# An antibody Fv against a bacterial transcriptional regulator

The target is a transcriptional regulator from Pseudomonadota, or possibly one domain of it. The site is a helical surface together with a short, glycine-containing turn.

Target sequence: MNLKQYIAEQGGNATKLAQQMGISLPYLSQMASGKTPISPRRAVEIEKYTNKKVTRIELFSETWREIWPELNSANRSEELHNP

Starting Fv: VH: QVQLVQSGAEVKKPGSSVKVSCKASGGSFRDYAMSWVRQAPGQGLEWMGGILPIFDVINYAQKFQGRVTITADESTSTAYMELSSLRSEDTAVYYCARGRNPGSYLGGLPIWGQGTMVTVSS VL: DIQMTQSPSTLSASVGDRVTITCRASQSVENELAWYQQKPGKAPKLLIYKASSLESGVPSRFSGSGSGTEFTLTISSLQPDDFATYYCQQDFSGRQTFGGGTKVEIK

Predicted starting complex, target first:
């Protein structure tokens, strides 16, 4: 799911994620709307803190293969995370 | 000290739409969730949906998905609920209610509007 | 959507009685449950949030308990002002739901 969908899913998801990431609610809002880019480091944090409900692959749908070549799984059978 | 003031009572025909407004006073409108709750005569409370303006996040109860539209105008501190394809069963008091915590639906609904009676009759 | 089942639907009691109202969720809502009081012709009034936190200005005879799927509102000594309808509400999900209500009537 994307970041806005995650925020919508449970009543405390936005405030919990912002606290875990050490960021303000306005900053999280800008990330969720696309007004502020999400860094690769922040994408890994979001994936971790959302328990993979929002993945780095989804956040970087056009560029993830270049940023995380270890996640290219054409020949791998199991995990797409922390190989 | 936040007050919610809703628009006045409405009488509608079946098949039409109604749009109820809820104006908030006391600042920080975009930070707080606004919920819409209705109550038919002699019946219980039904949560219809809510908006969290800071994230532009809108949720609808499954029962009302496709018939309800919830919006907010931050410049006027006003939330709106529009219900379409009205039926006699939609006759109810419609409340807006504001959440407790910035950026969250949690903590219940401490602040309620006065209610807007919507009557649907042929 | 998460179903909230309240019991009983109606309860007859006398002033001074201990009153207990139960709310059951169809899945865990952790502790994200609120209780409301409503009198005829008025908006609901928040009593309890987060299962057991008392809203400011609410008398201490009201208390809430439970977690997960089972929750209880207790009025330790019923007063004349407490004859009303009570609703639970889960706000754990982004799609919130109310229970069906419990009407507390004079015996």
């Amino acid at each position: 799911m994307n970041l806005k969908q995650y925020i919508a899913e449970q009543g405390g998801n936005a405030t919990k994620l912002a606290q875990q990431m050490g960021i303000s609610l306005p900053y999280l809002s800008q990330m969720a709307s696309g007004k502020t880019p999400i860094s690769p480091r922040r994408a890994v944090e979001i994936e971790k803190y959302t328990n993979k409900k929002v993945t780095r692959i989804e956040l970087f749908s056009e560029t993830w293969r270049e940023i995380w070549p270890e996640l290219n799984s054409a020949n791998r059978s199991e995990e797409l995370h922390n190989p | 000290q936040v007050q919610l003031v809703q628009s006045g009572a409405e009488v509608k025909k079946p098949g039409s739409s109604v749009k109820v407004s809820c104006k908030a006073s006391g600042g920080s409108f975009r930070d707080y969730a606004m919920s819409w709750v209705r109550q038919a005569p002699g019946q219980g409370l039904e949560w219809m949906g809510g908006i969290l303006p800071i994230f532009d996040v809108i949720n609808y109860a499954q029962k009302f998905q496709g018939r309800v539209t919830i919006t907010a105008d931050e410049s006027t501190s006003t939330a709106y609920m529009e219900l379409s394809s009205l039926r006699s069963e939609d006759t109810a008091v419609y409340y807006c209610a504001r959440g407790r915590n910035p950026g969250s639906y949690l903590g219940g609904l401490p602040i309620w509007g006065q209610g807007t009676m919507v009557t649907v009759s042929s | 959507d998460i179903q909230m089942t309240q019991s009983p639907s109606t309860l007859s009691a006398s002033v001074g009685d201990r009153v207990t109202i139960t709310c059951r969720a169809s899945q865990s809502v952790e502790n994200e449950l609120a209780w409301y009081q409503q009198k005829p012709g008025k908006a609901p009034k928040l009593l309890i949030y987060k299962a057991s936190s008392l809203e400011s200005g609410v008398p201490s005879r009201f208390s809430g308990s439970g977690s997960g799927t089972e929750f209880t509102l207790t009025i330790s000594s019923l007063q004349p002002d407490d004859f009303a309808t009570y609703y639970c509400q889960q706000d754990f999900s982004g799609r919130q739901t109310f229970g069906g209500g419990t009407k507390v009537e004079i015996k």

Antibody residues carry H: for the heavy chain or L: for the light chain and are numbered sequentially along each; target residues have no prefix. Nothing here comes from a binding experiment: every structure and outcome is computed.

At the start, CDR-H2 covers a nonpolar patch formed by I7, A14, L25 and L28, while CDR-H3 and CDR-L3 meet the turn, from E9 to G12. Each step mutates the working design, the best one so far, and is compared with it.

## The turn and the rim of the site

Problem 1. What happens when H:L106E puts an acid in place of a CDR-H3 leucine?

Solution. Predicted affinity is higher, and the mutation joins the working design. Glutamate lies against G11 and G12 as leucine did, and adds a hydrogen bond to the G12 backbone. Exposed backbone probably suits a polar partner, enough to outweigh the loss of the H:D56 backbone bond to K4.

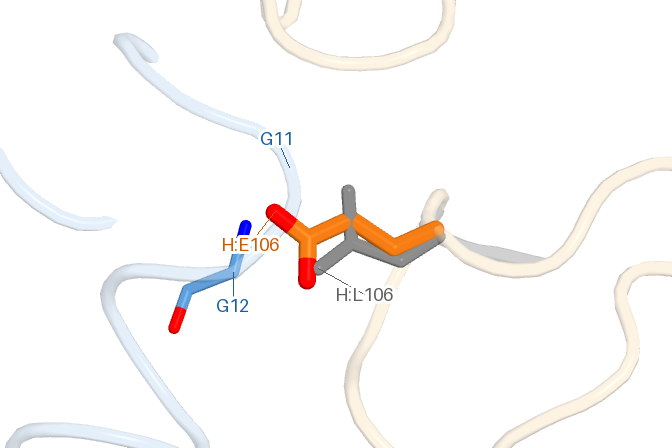
H:L106E beside G11 and G12, with the old side chain gray, the new one orange and target residues blue. Only one of the repeated predictions is pictured each time, with dashes for its possible hydrogen bonds; some don't hold up in repeat predictions, and the text doesn't count them.

Problem 2. How does H:D56N, which removes a charge from CDR-H2, fare?

Solution. It is computed to be unfavorable. The salt bridge to K4 gives way to a backbone hydrogen bond, and H:Y105 gains contact with Q10. The charge pair seems worth more than both.

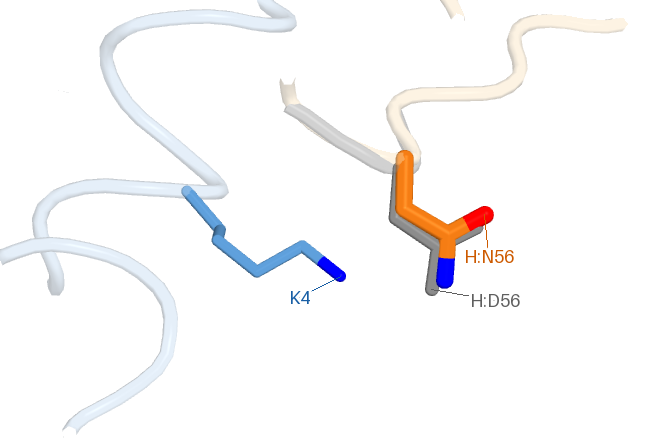
H:D56N next to K4.

Problem 3. What follows from combining H:N59D in CDR-H2, H:Y105R in CDR-H3 and L:G94F in CDR-L3?

Solution. The predicted effect is strongly negative. Arginine gains a hydrogen bond to the A8 backbone, but H:D59 loses its own. The light chain gives up its backbone bonds to E9 and G11, and H:V57 leaves I7. These losses plausibly dominate, though no single mutation can be blamed.

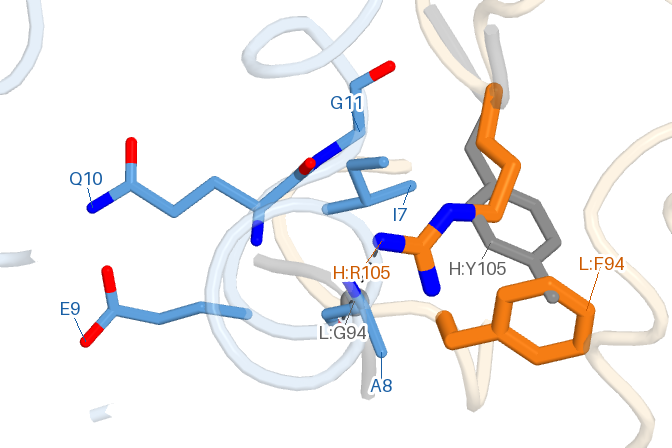
H:Y105R and L:G94F with I7, A8, E9, Q10 and G11.

## CDR-H3 and CDR-L3 around the turn

Problem 4. What does one added methyl group, H:G103A, do in CDR-H3?

Solution. Predicted affinity is much lower. Glycine only grazes G11, A14, T15 and L25, whereas alanine rests on L25, and contacts with K4 and Q10 appear elsewhere. Those gains do not explain the result; perhaps the loop needs a shape that glycine adopts most easily.

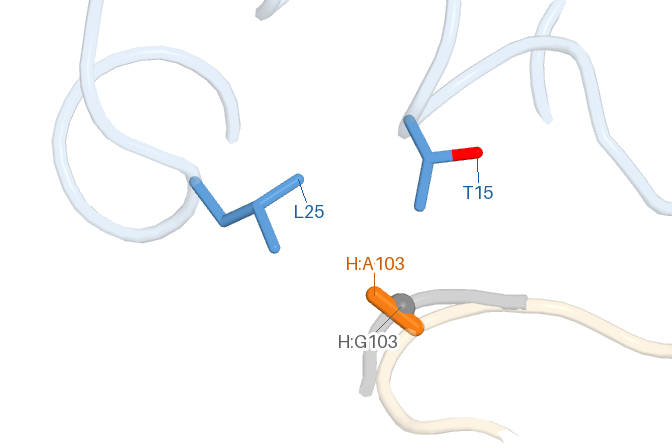
H:G103A near T15 and L25.

Problem 5. How do H:P102Y and H:G103T in CDR-H3 fare together with L:G94V?

Solution. They are strongly disfavored by the calculation, which finds no reliable binding geometry. Beforehand, H:P102 and H:G103 skim T15 and L25, and L:G94 bonds to the E9 backbone. Replacing a proline and two glycines may reshape both loops.

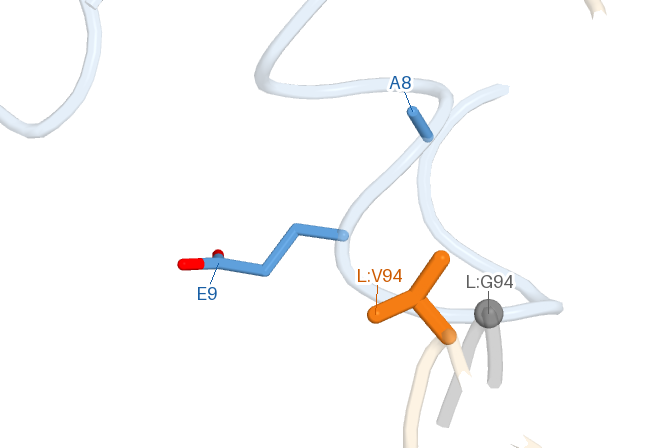
L:G94V near A8 and E9, with the variant laid onto the earlier design's pose.

Problem 6. What about H:N59D with H:S104G in CDR-H3 and L:F92M in CDR-L3?

Solution. The set is computed to be highly unfavorable. The original residues bond to the backbone at A8 and G11, and the L:F92 ring leans on Q10. The variant cannot be placed with confidence, so its contacts are unknown, though glycine plainly lacks serine's hydroxyl.

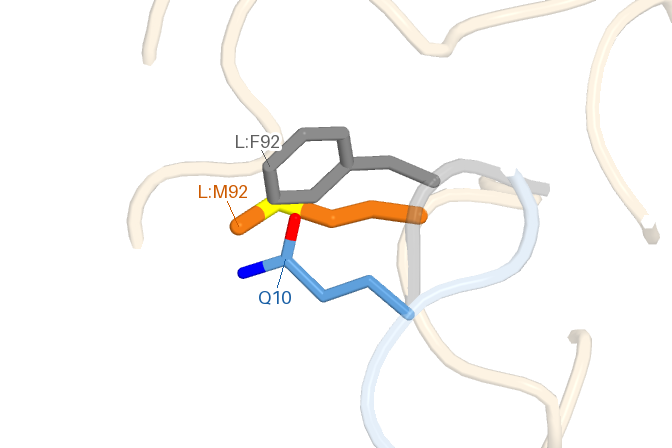
L:F92M beside Q10.

Problem 7. What does L:G94K do on its own?

Solution. Predicted affinity is lower. Lysine keeps the backbone bond to E9 and also lies against that residue. H:D56 and H:Y105 gain contacts, but H:V57 leaves I7 and H:N59 loses its bond to A8. A side chain here may disturb the seating of CDR-H2.

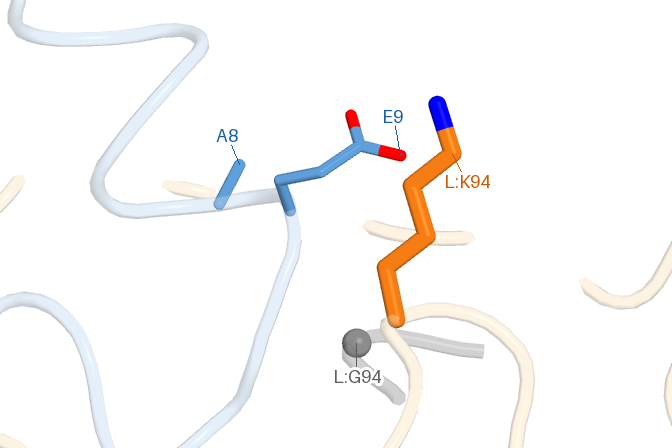
L:G94K with A8 and E9.

Problem 8. Where does H:E106N lead when joined by L:F92S and L:S93H in CDR-L3?

Solution. The predicted effect is large and negative. Asparagine touches G11 but no longer reaches G12, and L:S92 keeps its backbone bond while losing the ring's contact with Q10. Histidine merely brushes E9, and H:S104 loses its bond to G11. Gains at H:D56 and H:Y105 apparently cannot make up for the reduced cover of the turn.

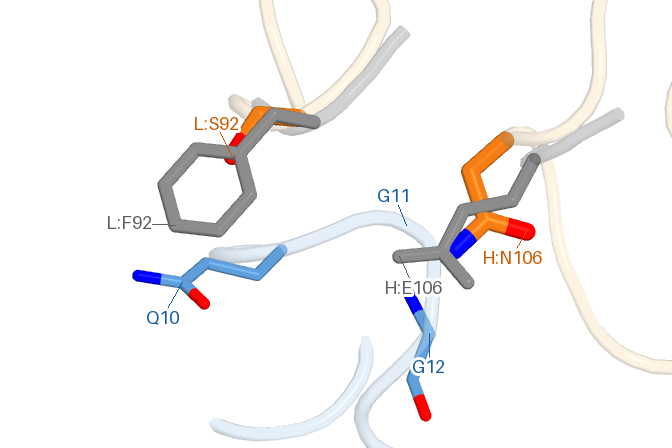
H:E106N and L:F92S around Q10, G11 and G12.

Problem 9. What comes of H:Y105W, H:E106L and H:P110D, all in CDR-H3?

Solution. The calculation disfavors them. Tryptophan meets G11 as tyrosine does, and H:110 makes no lasting target contact before or after. Leucine gives up the hydrogen bond to G12, a likely cost given step 1, although the other mutations may contribute.

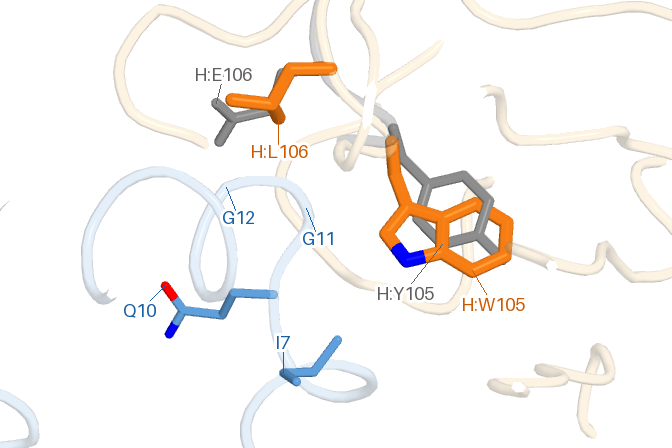
H:E106L and H:Y105W with I7, Q10, G11 and G12.

Problem 10. And if H:Y105W comes with H:N59S and H:S104Q instead?

Solution. Predicted affinity is far lower. Tryptophan adds a bond to the I7 backbone, and glutamine trades serine's bond to G11 for contact with T15. The shorter H:S59 loses A8. The original backbone bonds may matter more than their replacements.

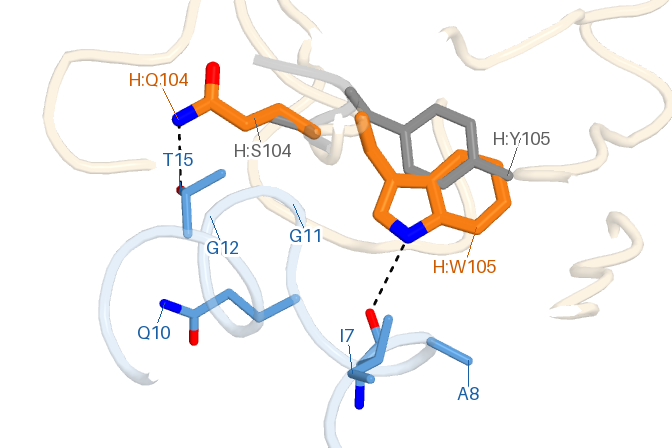
H:Y105W and H:S104Q among I7, A8, Q10, G11, G12 and T15.

## The nonpolar patch

Problem 11. What is the effect of H:F55Y in CDR-H2, along with H:N59H and H:S104Q?

Solution. It is computed to be very unfavorable, and no dependable complex emerges. H:F55 normally nestles among I7, A14, L25, L28 and S29, where a hydroxyl could be costly to bury. The side chains that bond to A8 and G11 change too, so the cause is unresolved.

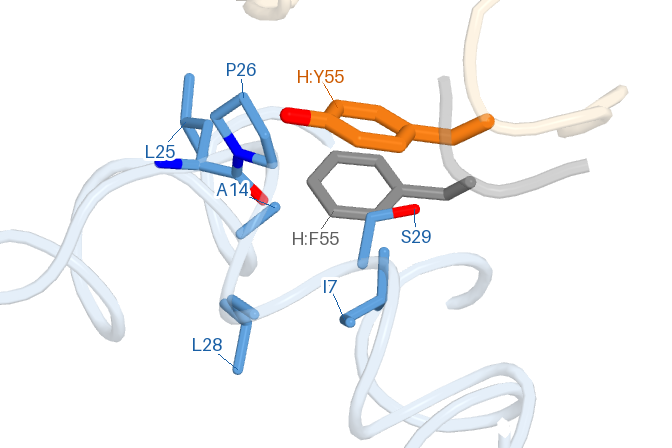
H:F55Y with I7, A14, L25, P26, L28 and S29.

Problem 12. How does the design respond to H:F55R, H:G103A and H:Y105T?

Solution. The predicted effect is strongly negative, with the Fv's placement uncertain. Arginine would bring charge into the nonpolar patch, and threonine removes the ring that lies on G11. However, H:G103A is already very costly alone.

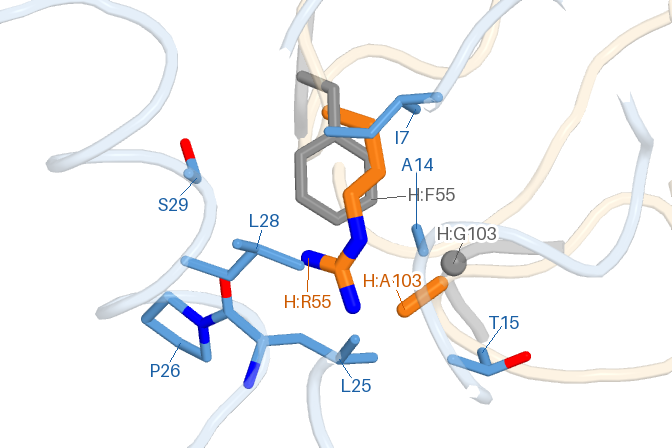
H:F55R and H:G103A laid onto the earlier design's pose, near I7, A14, T15, L25, P26, L28 and S29.

Problem 13. What about H:R30F in CDR-H1, together with H:F55N and H:Y105W?

Solution. The calculation heavily disfavors this set and yields no trustworthy arrangement. H:R30 only grazes S29, and tryptophan has preserved the G11 contacts in earlier steps. Suspicion therefore falls on the small, polar H:N55, without proof.

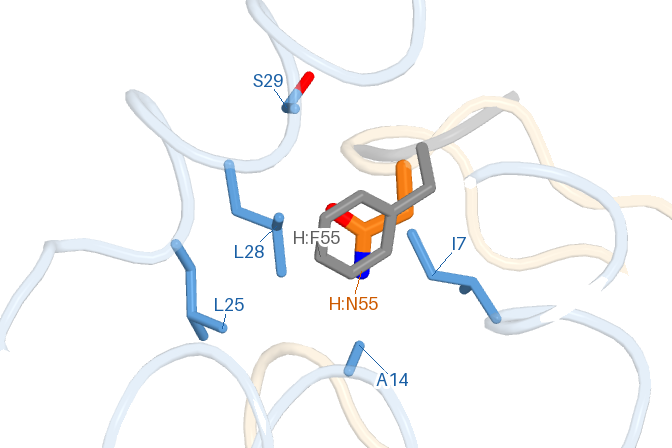
H:F55N laid onto the earlier design's pose, with I7, A14, L25, L28 and S29.

## Side chains flanking the turn

Problem 14. What results from H:R30N, H:Y105S and L:S93Y?

Solution. Predicted affinity is higher, and all three enter the working design. H:S105 loses tyrosine's packing on G11 but keeps the backbone bond, which needs no ring. H:N30 has no steady target contact, and L:Y93 skims E9, Q10 and G11 much as serine did. The contacts do not explain the gain, and no one mutation can take the credit.

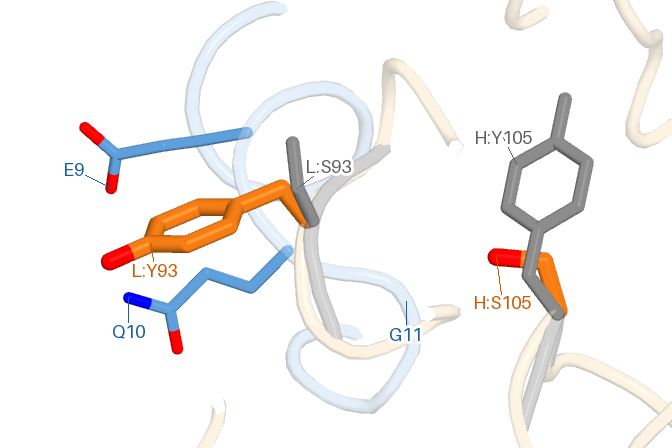
L:S93Y and H:Y105S beside E9, Q10 and G11.

Problem 15. What do H:S104G, L:Y93V and L:G94L do to this working design?

Solution. Predicted affinity is much lower, and the complex cannot be modelled reliably. The hydroxyl that bonds to G11 is removed, the lightly touching tyrosine shrinks, and bulk replaces the glycine paired with E9. Any of these could contribute.

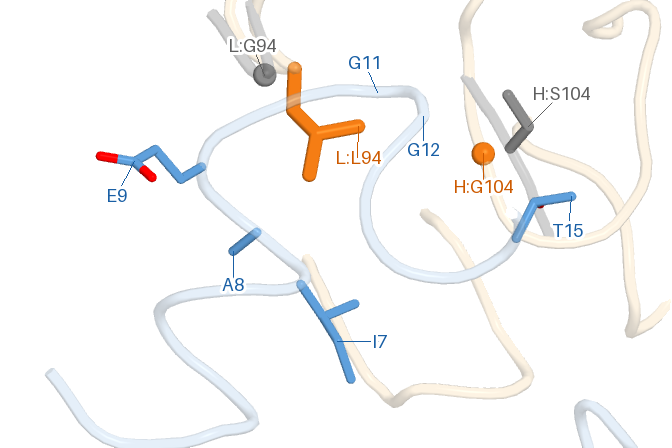
L:G94L and H:S104G with I7, A8, E9, G11, G12 and T15.

## The whole interface

The best design is that of step 14, carrying H:R30N, H:Y105S, H:L106E and L:S93Y. Its predicted affinity is far higher than the starting Fv's, and its interface is modelled with confidence.

Final Fv: VH: QVQLVQSGAEVKKPGSSVKVSCKASGGSFNDYAMSWVRQAPGQGLEWMGGILPIFDVINYAQKFQGRVTITADESTSTAYMELSSLRSEDTAVYYCARGRNPGSSEGGLPIWGQGTMVTVSS VL: DIQMTQSPSTLSASVGDRVTITCRASQSVENELAWYQQKPGKAPKLLIYKASSLESGVPSRFSGSGSGTEFTLTISSLQPDDFATYYCQQDFYGRQTFGGGTKVEIK

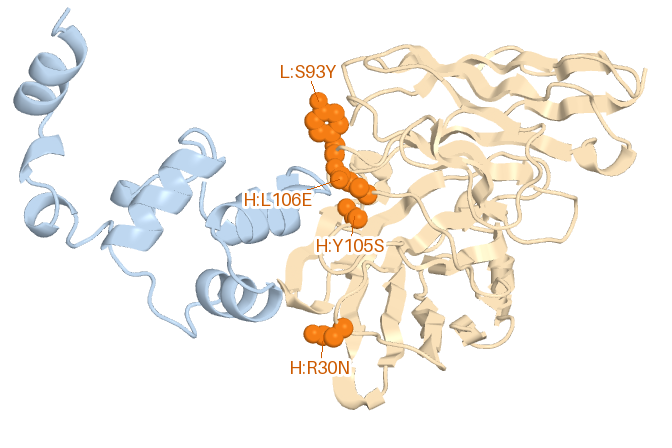
The final complex, with the target pale blue, the binder pale orange and the side chains that differ from the start as orange spheres.

What does this target want from a binder? Over the helices, the predictions favor designs with nonpolar side chains at H:I54, H:F55 and H:V57, bordered by an acid at H:56 for K4 and an asparagine at H:59 for the A8 backbone.

At the turn, they favor hydrogen bonds to the target's backbone, made by the side chains of H:S104 and H:E106 and by the main chain of H:105, L:F92 and L:G94. The L:F92 ring covers Q10, while a small serine can serve at H:105, at least alongside H:N30 and L:Y93.

Single mutations argue against neutralizing H:D56 or adding a side chain at H:G103 or L:G94. The predictions also disfavor more polar residues at H:F55 and replacements of H:N59, H:S104 or L:F92, though that evidence comes only from combined mutations.